A lone tyrosine sits among the helices of the target, a rubrerythrin sequence from Archaea that may represent a single domain. The binder is an 80-residue minibinder with two helices joined by a loop. All structures and outcomes described here are model predictions, and none is an experimental result.

Target: MNIIEILEGAIESEINSKEKYLKLAKGATDPETRAALEQLARDEGNHAQILRDRLTAIRLMQDLGGV

Starting design: SEEEEKIRRKLELLADLAKLLPKIKSKIVDKKREVLENSKDPESKRIILRLLEIKEEEIQRFQRALMKAYRELKERLEEQ

The two are predicted to dock like this:
């Protein structure tokens, strides 16, 4: 498995987790549970952005070195 | 060579990611402690703790895959 596939899979995992946490937050009846799930969703979004930045850097290096 | 330089740049990015993942894992451990100390509702506590444990395992699996990719890429560099 190459690094691009690893990063793409990790980004998909973070986005899927974010969506799951937001769905659970909408169903939560307790405000503290809802807030905690929403914070978890924000954390997943931040992690996805970090991974996207790294993926962009690796793709740029492949394009510059590709020919 | 250009191929060697591309590999070294990828190794640097992998190394930076490898340093970042333990920090994210440490923050998850801190959040688990916070939930254990402050949560009022036992069912909410269990749900949130289970989600954090699953995330911790995902990060560990990602870190292992990252280190495997790092070793394989480094071997390609040494063959050149």
């Amino acid at each position: 498995m190459n690094i691009i596939e690893i990063l793409e899979g990790a980004i998909e995992s973070e986005i899927n987790s974010k969506e799951k946490y937001l769905k659970l937050a909408k169903g939560a009846t307790d405000p503290e549970t809802r807030a905690a799930l929403e914070q978890l969703a924000r954390d997943e979004g931040n992690h996805a952005q970090i991974l996207r930045d790294r993926l962009t850097a690796i793709r740029l290096m492949q394009d510059l070195g590709g020919v | 060579s250009e191929e060697e330089e591309k590999i070294r740049r990828k190794l640097e990015l992998l190394a930076d990611l490898a340093k970042l993942l333990p920090k994210i894992k440490s923050k998850i451990v801190d959040k688990k402690r916070e939930v254990l100390e402050n949560s009022k509702d036992p069912e909410s506590k269990r749900i949130i703790l289970r989600l954090l444990e699953i995330k911790e395992e995902e990060i560990q699996r990602f870190q292992r895959a990252l280190m495997k990719a790092y070793r394989e890429l480094k071997e390609r560099l040494e063959e050149q």

The starting design, which the model cannot place reliably on the target, is the initial running best. Each design adds substitutions to the running best and is compared with it.

K6H changes a lysine in binder helix 1 that has no dependable contacts. The design ranks about the same, its placement remains uncertain, and the substitution is dropped.

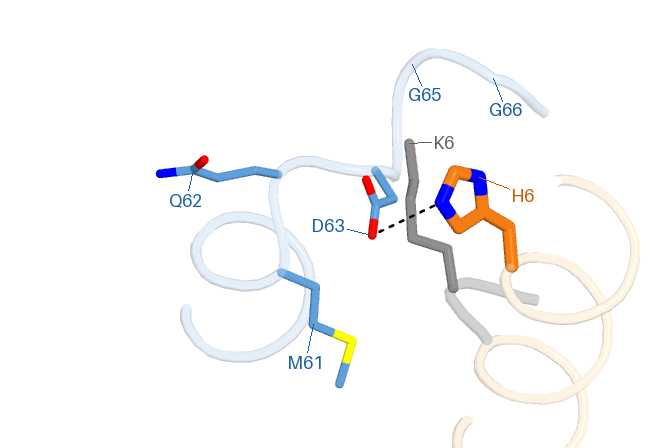
K6H near target M61, Q62 and D63, with the old side chain in gray, the new one in orange and target residues in blue. Here and below, any dashes link polar atoms that lie close in one sampled model; the description keeps to bonds found in a majority of the models.

E58L+F62Y removes a charge and adds a hydroxyl in binder helix 2, where neither original residue has a defined partner. This design ranks worse. With no reliable pose, contacts cannot explain why.

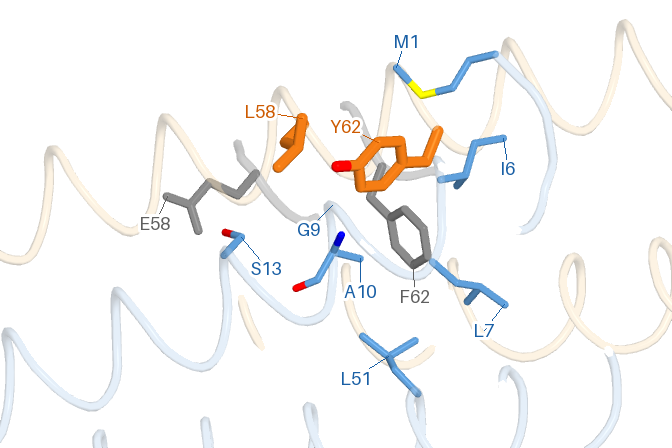
E58L+F62Y, with target I6, G9, A10 and S13.

E58L alone replaces the same glutamate with leucine. It too ranks worse and lacks a settled pose, so this substitution could account for the pair's result.

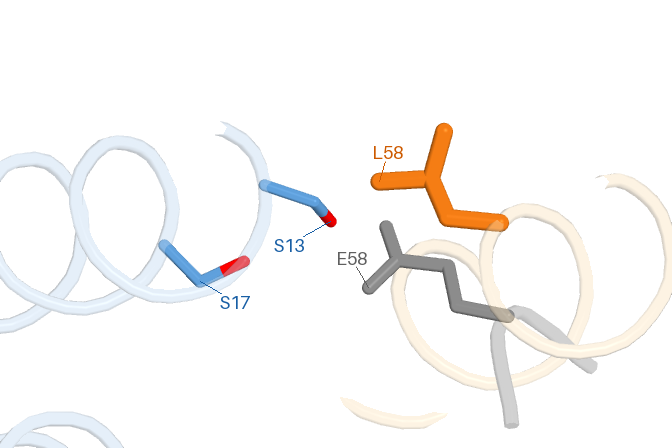
E58L, with target S13 and S17.

L13M+F62I exchanges a hydrophobic residue in each binder helix, both without established contacts. The ranking is essentially unchanged, no clear pose emerges, and neither substitution is kept.

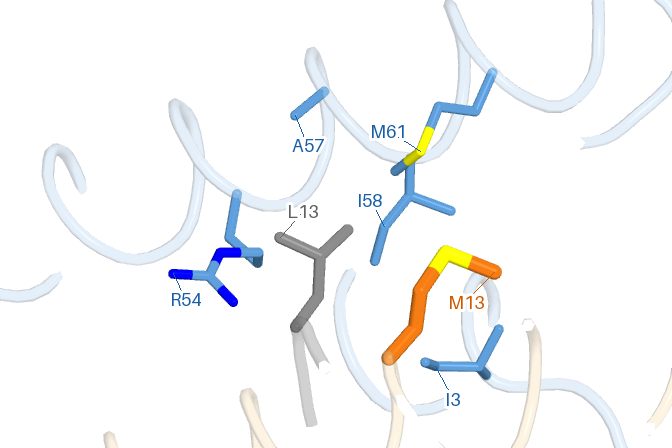
L13M, with target I3, R54, I58 and M61.

I24L swaps an isoleucine in binder helix 1, also without a known partner, for its isomer. By the model, the design is about as likely to bind as before. Its position is still unresolved.

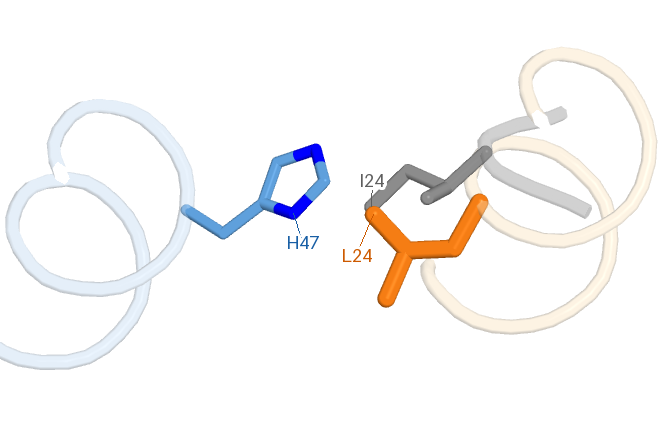
I24L, with target H47.

K6R keeps the positive charge of the unplaced binder K6. The design ranks level with the starting sequence, which remains the running best, and again has no trustworthy pose.

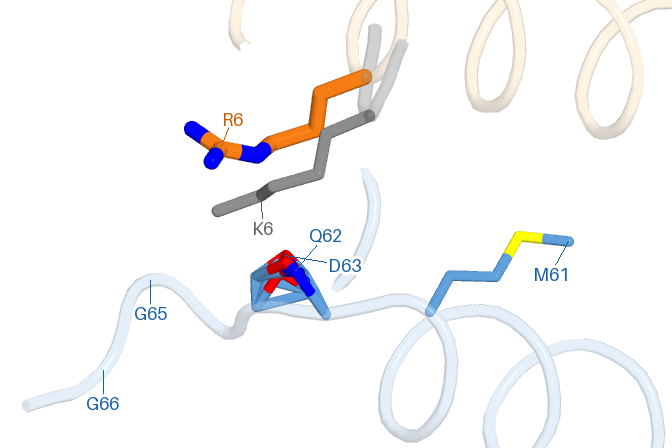
K6R, with target M61, Q62 and D63.

S39M+K55S replaces a serine in the binder loop and a lysine in helix 2, neither with defined contacts. The modelled interface improves greatly, and this design becomes the running best. A reliable pose appears, with M39 against target E32 and A36, and S55 hydrogen-bonded to target Y21 and E44. Methionine may supply nonpolar surface while serine fits where lysine is too long, but the credit cannot be divided.

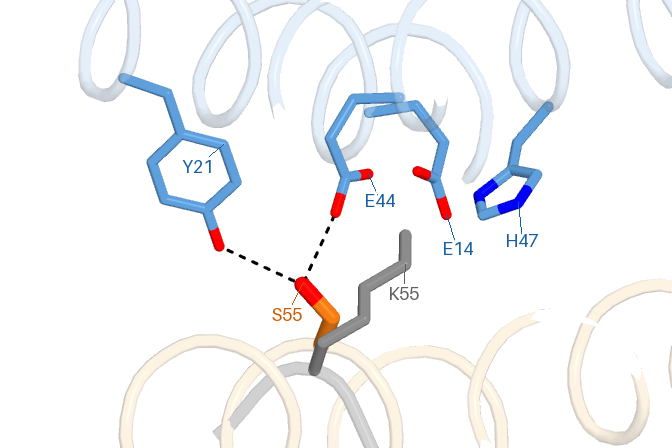
K55S, with target E14, Y21, E44 and H47.

F62L removes a ring in binder helix 2 that lies across target G9, A10 and S13. The design ranks worse and is discarded. Leucine touches target A10 and L51, binder E58 comes close to the like charges of target E14 and E44, and helix 1 loses some contacts while gaining another. In this pose, a flat ring probably covers the small target residues better.

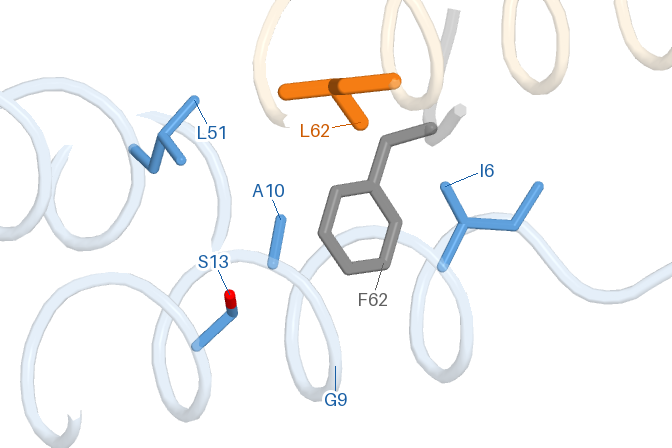
F62L, with target I6, G9, A10, S13 and L51.

I24N puts an amide where the binder's isoleucine rests against target H47 and L51. The design is much less likely to bind, by the model. The reliable pose disappears, suggesting that this patch needs nonpolar cover.

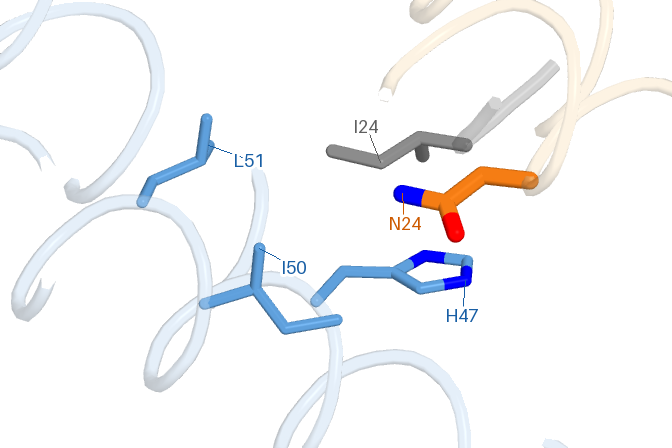
I24N, with target H47, I50 and L51.

E58S shortens the helix 2 glutamate that hydrogen-bonds to target S13 and S17. The modelled interface deteriorates. Serine retains only the bond to S13, and binder S55 loses its bond to target Y21. Glutamate seems to offer both reach and polarity, a combination that the earlier leucine also lacks.

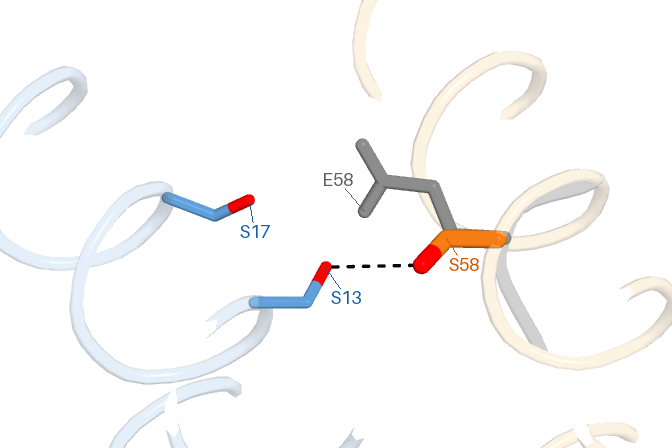
E58S, with target S13 and S17.

L14W+K40L alters a helix 1 leucine touching target I3 and a loop lysine whose backbone hydrogen-bonds to target E32. The pair ranks far worse. Both contacts survive, and although binder D16 loses its backbone hydrogen bond with target R54, binder L17 and L21 gain packing. The contacts do not explain so large a drop, and neither substitution can be singled out.

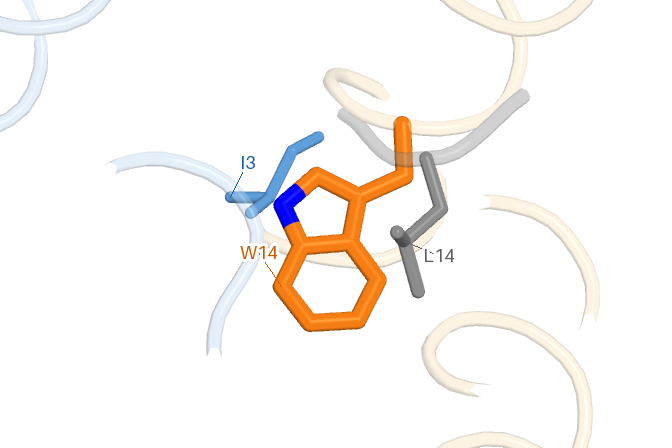
L14W, with target I3.

K27R+F62H changes a helix 1 lysine that grazes target H47 and I50, along with the phenylalanine over target G9, A10 and S13. By the model, binding becomes less likely. Arginine makes equally faint contact, while histidine covers G9 and A10 and hydrogen-bonds to S13. Binder E58 loses its own bond to that serine, and binder D16 and A65 lose contact with target R54 and I6. Competition for S13 is plausible, though histidine is not tested alone.

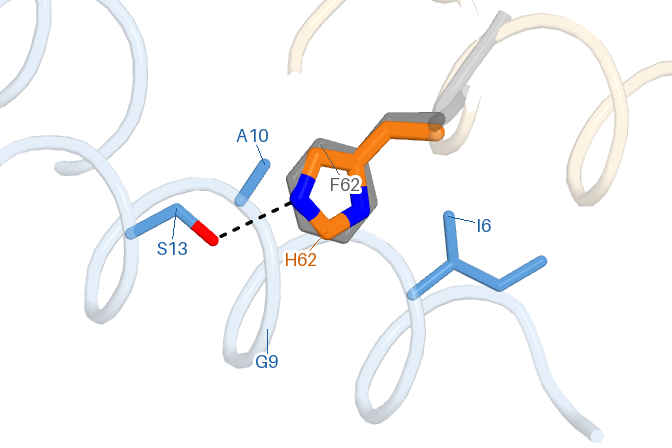
F62H, with target I6, G9, A10 and S13.

D41R reverses the charge of a binder loop residue whose backbone hydrogen-bonds to target E32. The design ranks far better and becomes the running best, retaining S39M+K55S. Arginine keeps the backbone bond, lies against target D30 and forms a salt bridge with it. The gain probably comes from presenting a positive charge to this acidic patch in place of a negative one.

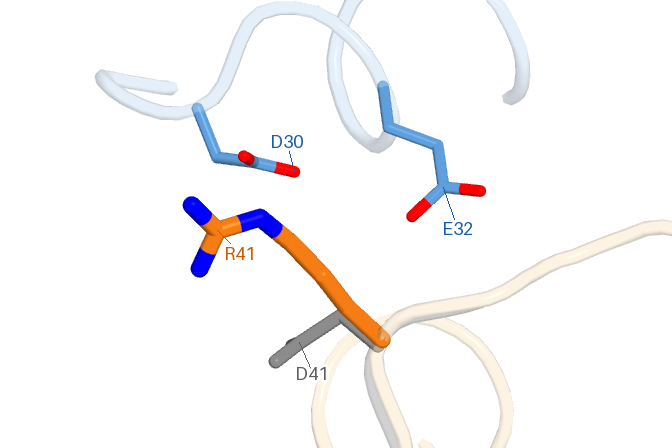
D41R, with target D30 and E32.

S55H enlarges the binder serine bonded to target Y21 and E44. The modelled interface deteriorates. Histidine hydrogen-bonds to target E14 and E44 and presses against both and H47, but gives up Y21. The added contacts apparently do not make up for the lost tyrosine bond or the extra bulk.

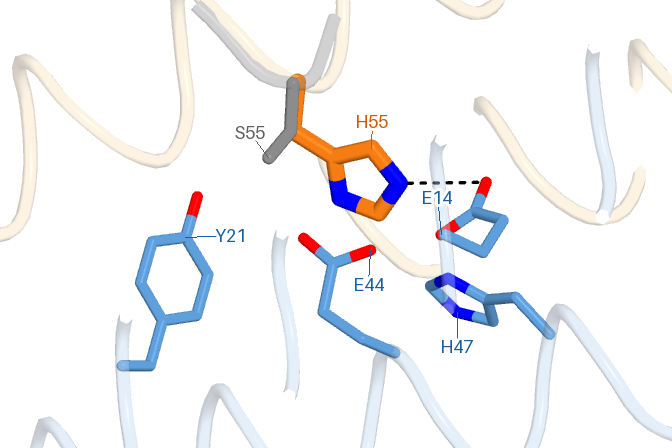
S55H, with target E14, Y21, E44 and H47.

K23F+S55H combines that replacement of the Y21- and E44-bonded serine with a change to a helix 1 lysine that has no persistent target contact. This design ranks far worse. Phenylalanine only brushes target I50, histidine again trades Y21 for E14, and binder I28 leaves target H47. The larger drop than with S55H alone suggests that K23F adds a cost, at least in this combination.

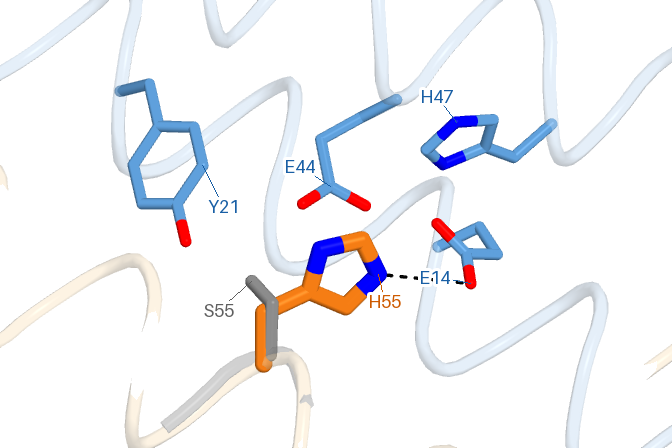
S55H in the K23F+S55H design, with target E14, Y21, E44 and H47.

S44D adds a negative charge early in binder helix 2, where serine hydrogen-bonds to target D30 and T33. The design is far less likely to bind, by the model. Aspartate keeps the bond to T33 but sits close to D30, and binder D16, I28 and M39 each lose a contact. Repulsion is the likely cause, consistent with the result of D41R.

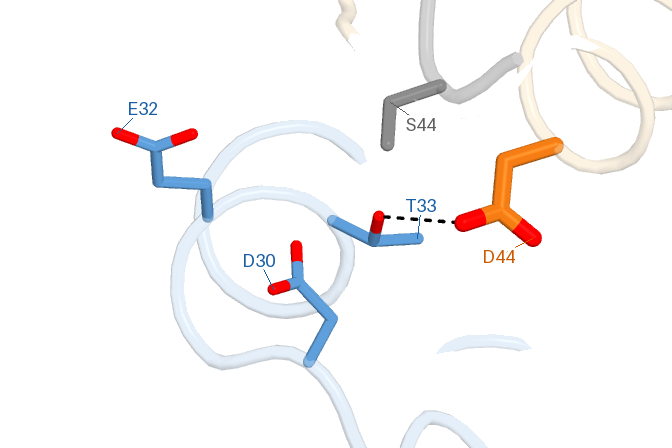
S44D, with target D30, E32 and T33.

I48V+S55H trims a helix 2 isoleucine that contacts target A36, L37 and L40, and again replaces the serine bonded to target Y21 and E44. The modelled interface deteriorates sharply. Valine reaches only L40, histidine lacks the Y21 bond, and binder I28 loses target H47. Poorer filling of the hydrophobic patch probably compounds the histidine penalty.

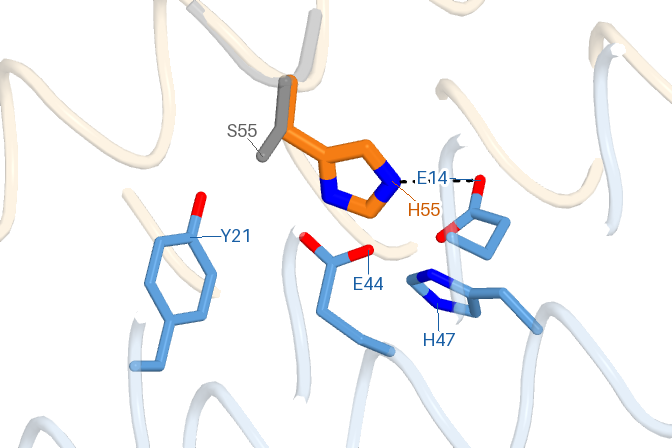
S55H in the I48V+S55H design, with target E14, Y21, E44 and H47.

I24T introduces a smaller, hydroxyl-bearing residue at the binder's contact with target H47 and L51. It ranks worse. Threonine touches and hydrogen-bonds to H47 but no longer reaches L51, while binder D16, I28 and S44 lose their contacts with target R54, H47 and D30, respectively. As with asparagine, polarity appears a poor exchange for hydrophobic packing.

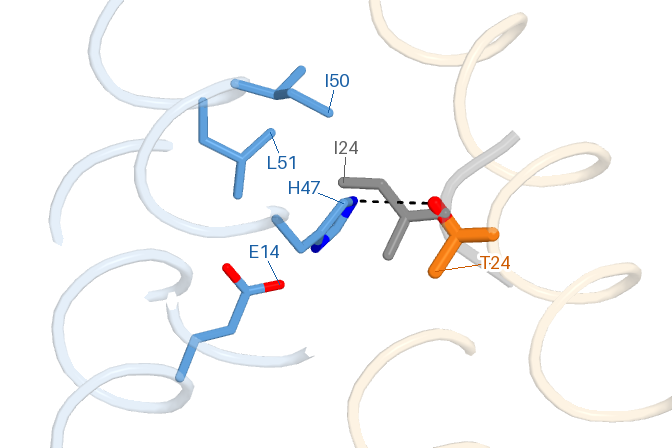
I24T, with target E14, H47, I50 and L51.

I28W places a large ring where a helix 1 isoleucine meets target H47. By the model, the design is much less likely to bind. It has no reliable pose, perhaps because tryptophan is too bulky to let the helices sit together.

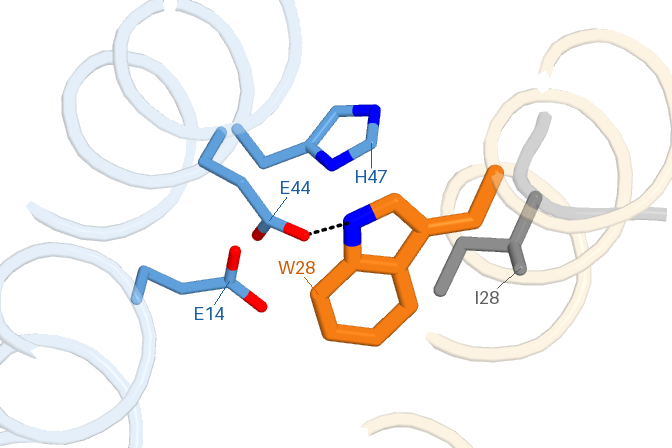
I28W, with target E14, E44 and H47.

The best design overall is S39M+D41R+K55S. It ranks far better than the starting design, and the model is confident of its interface.

Final design: SEEEEKIRRKLELLADLAKLLPKIKSKIVDKKREVLENMKRPESKRIILRLLEISEEEIQRFQRALMKAYRELKERLEEQ

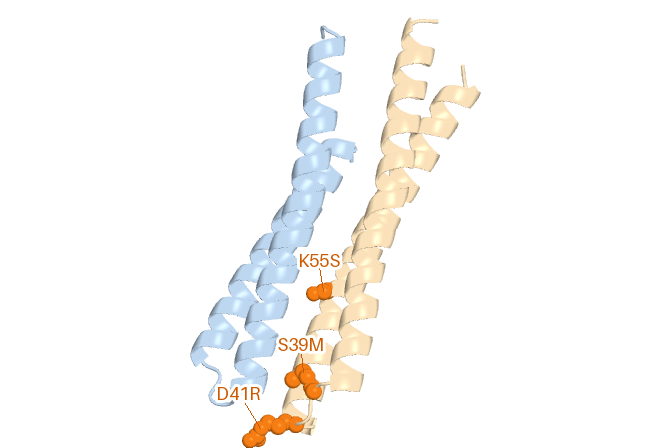
The final complex, with the target in pale blue, the binder in pale orange and side chains that differ from the start as orange spheres.

The predictions favor a binder that lays hydrophobic side chains along the target's helices and matches the polar groups between them. In helix 1, binder I24 covers target H47 and L51, with I28 beside it on H47; both positions suit medium-sized aliphatic residues. Binder L13, L14, L17 and L20 extend this surface over target I3, L7, I50, R54, I58 and M61, and binder K31 pairs with target D43, although none of these is tested alone.

At the target's acidic D30 and E32, the predictions favor arginine at binder position 41 and a neutral hydrogen-bonding serine at 44, with M39 packed alongside. Along helix 2, they favor isoleucine at 48 over target A36, L37 and L40, a small hydroxyl at 55 for target Y21 and E44, glutamate at 58 for target S13, and phenylalanine at 62 over target G9 and A10. They disfavor negative charge near target D30, polar residues at binder position 24, bulky rings at 28 and 55, and shorter side chains at 58 and 62.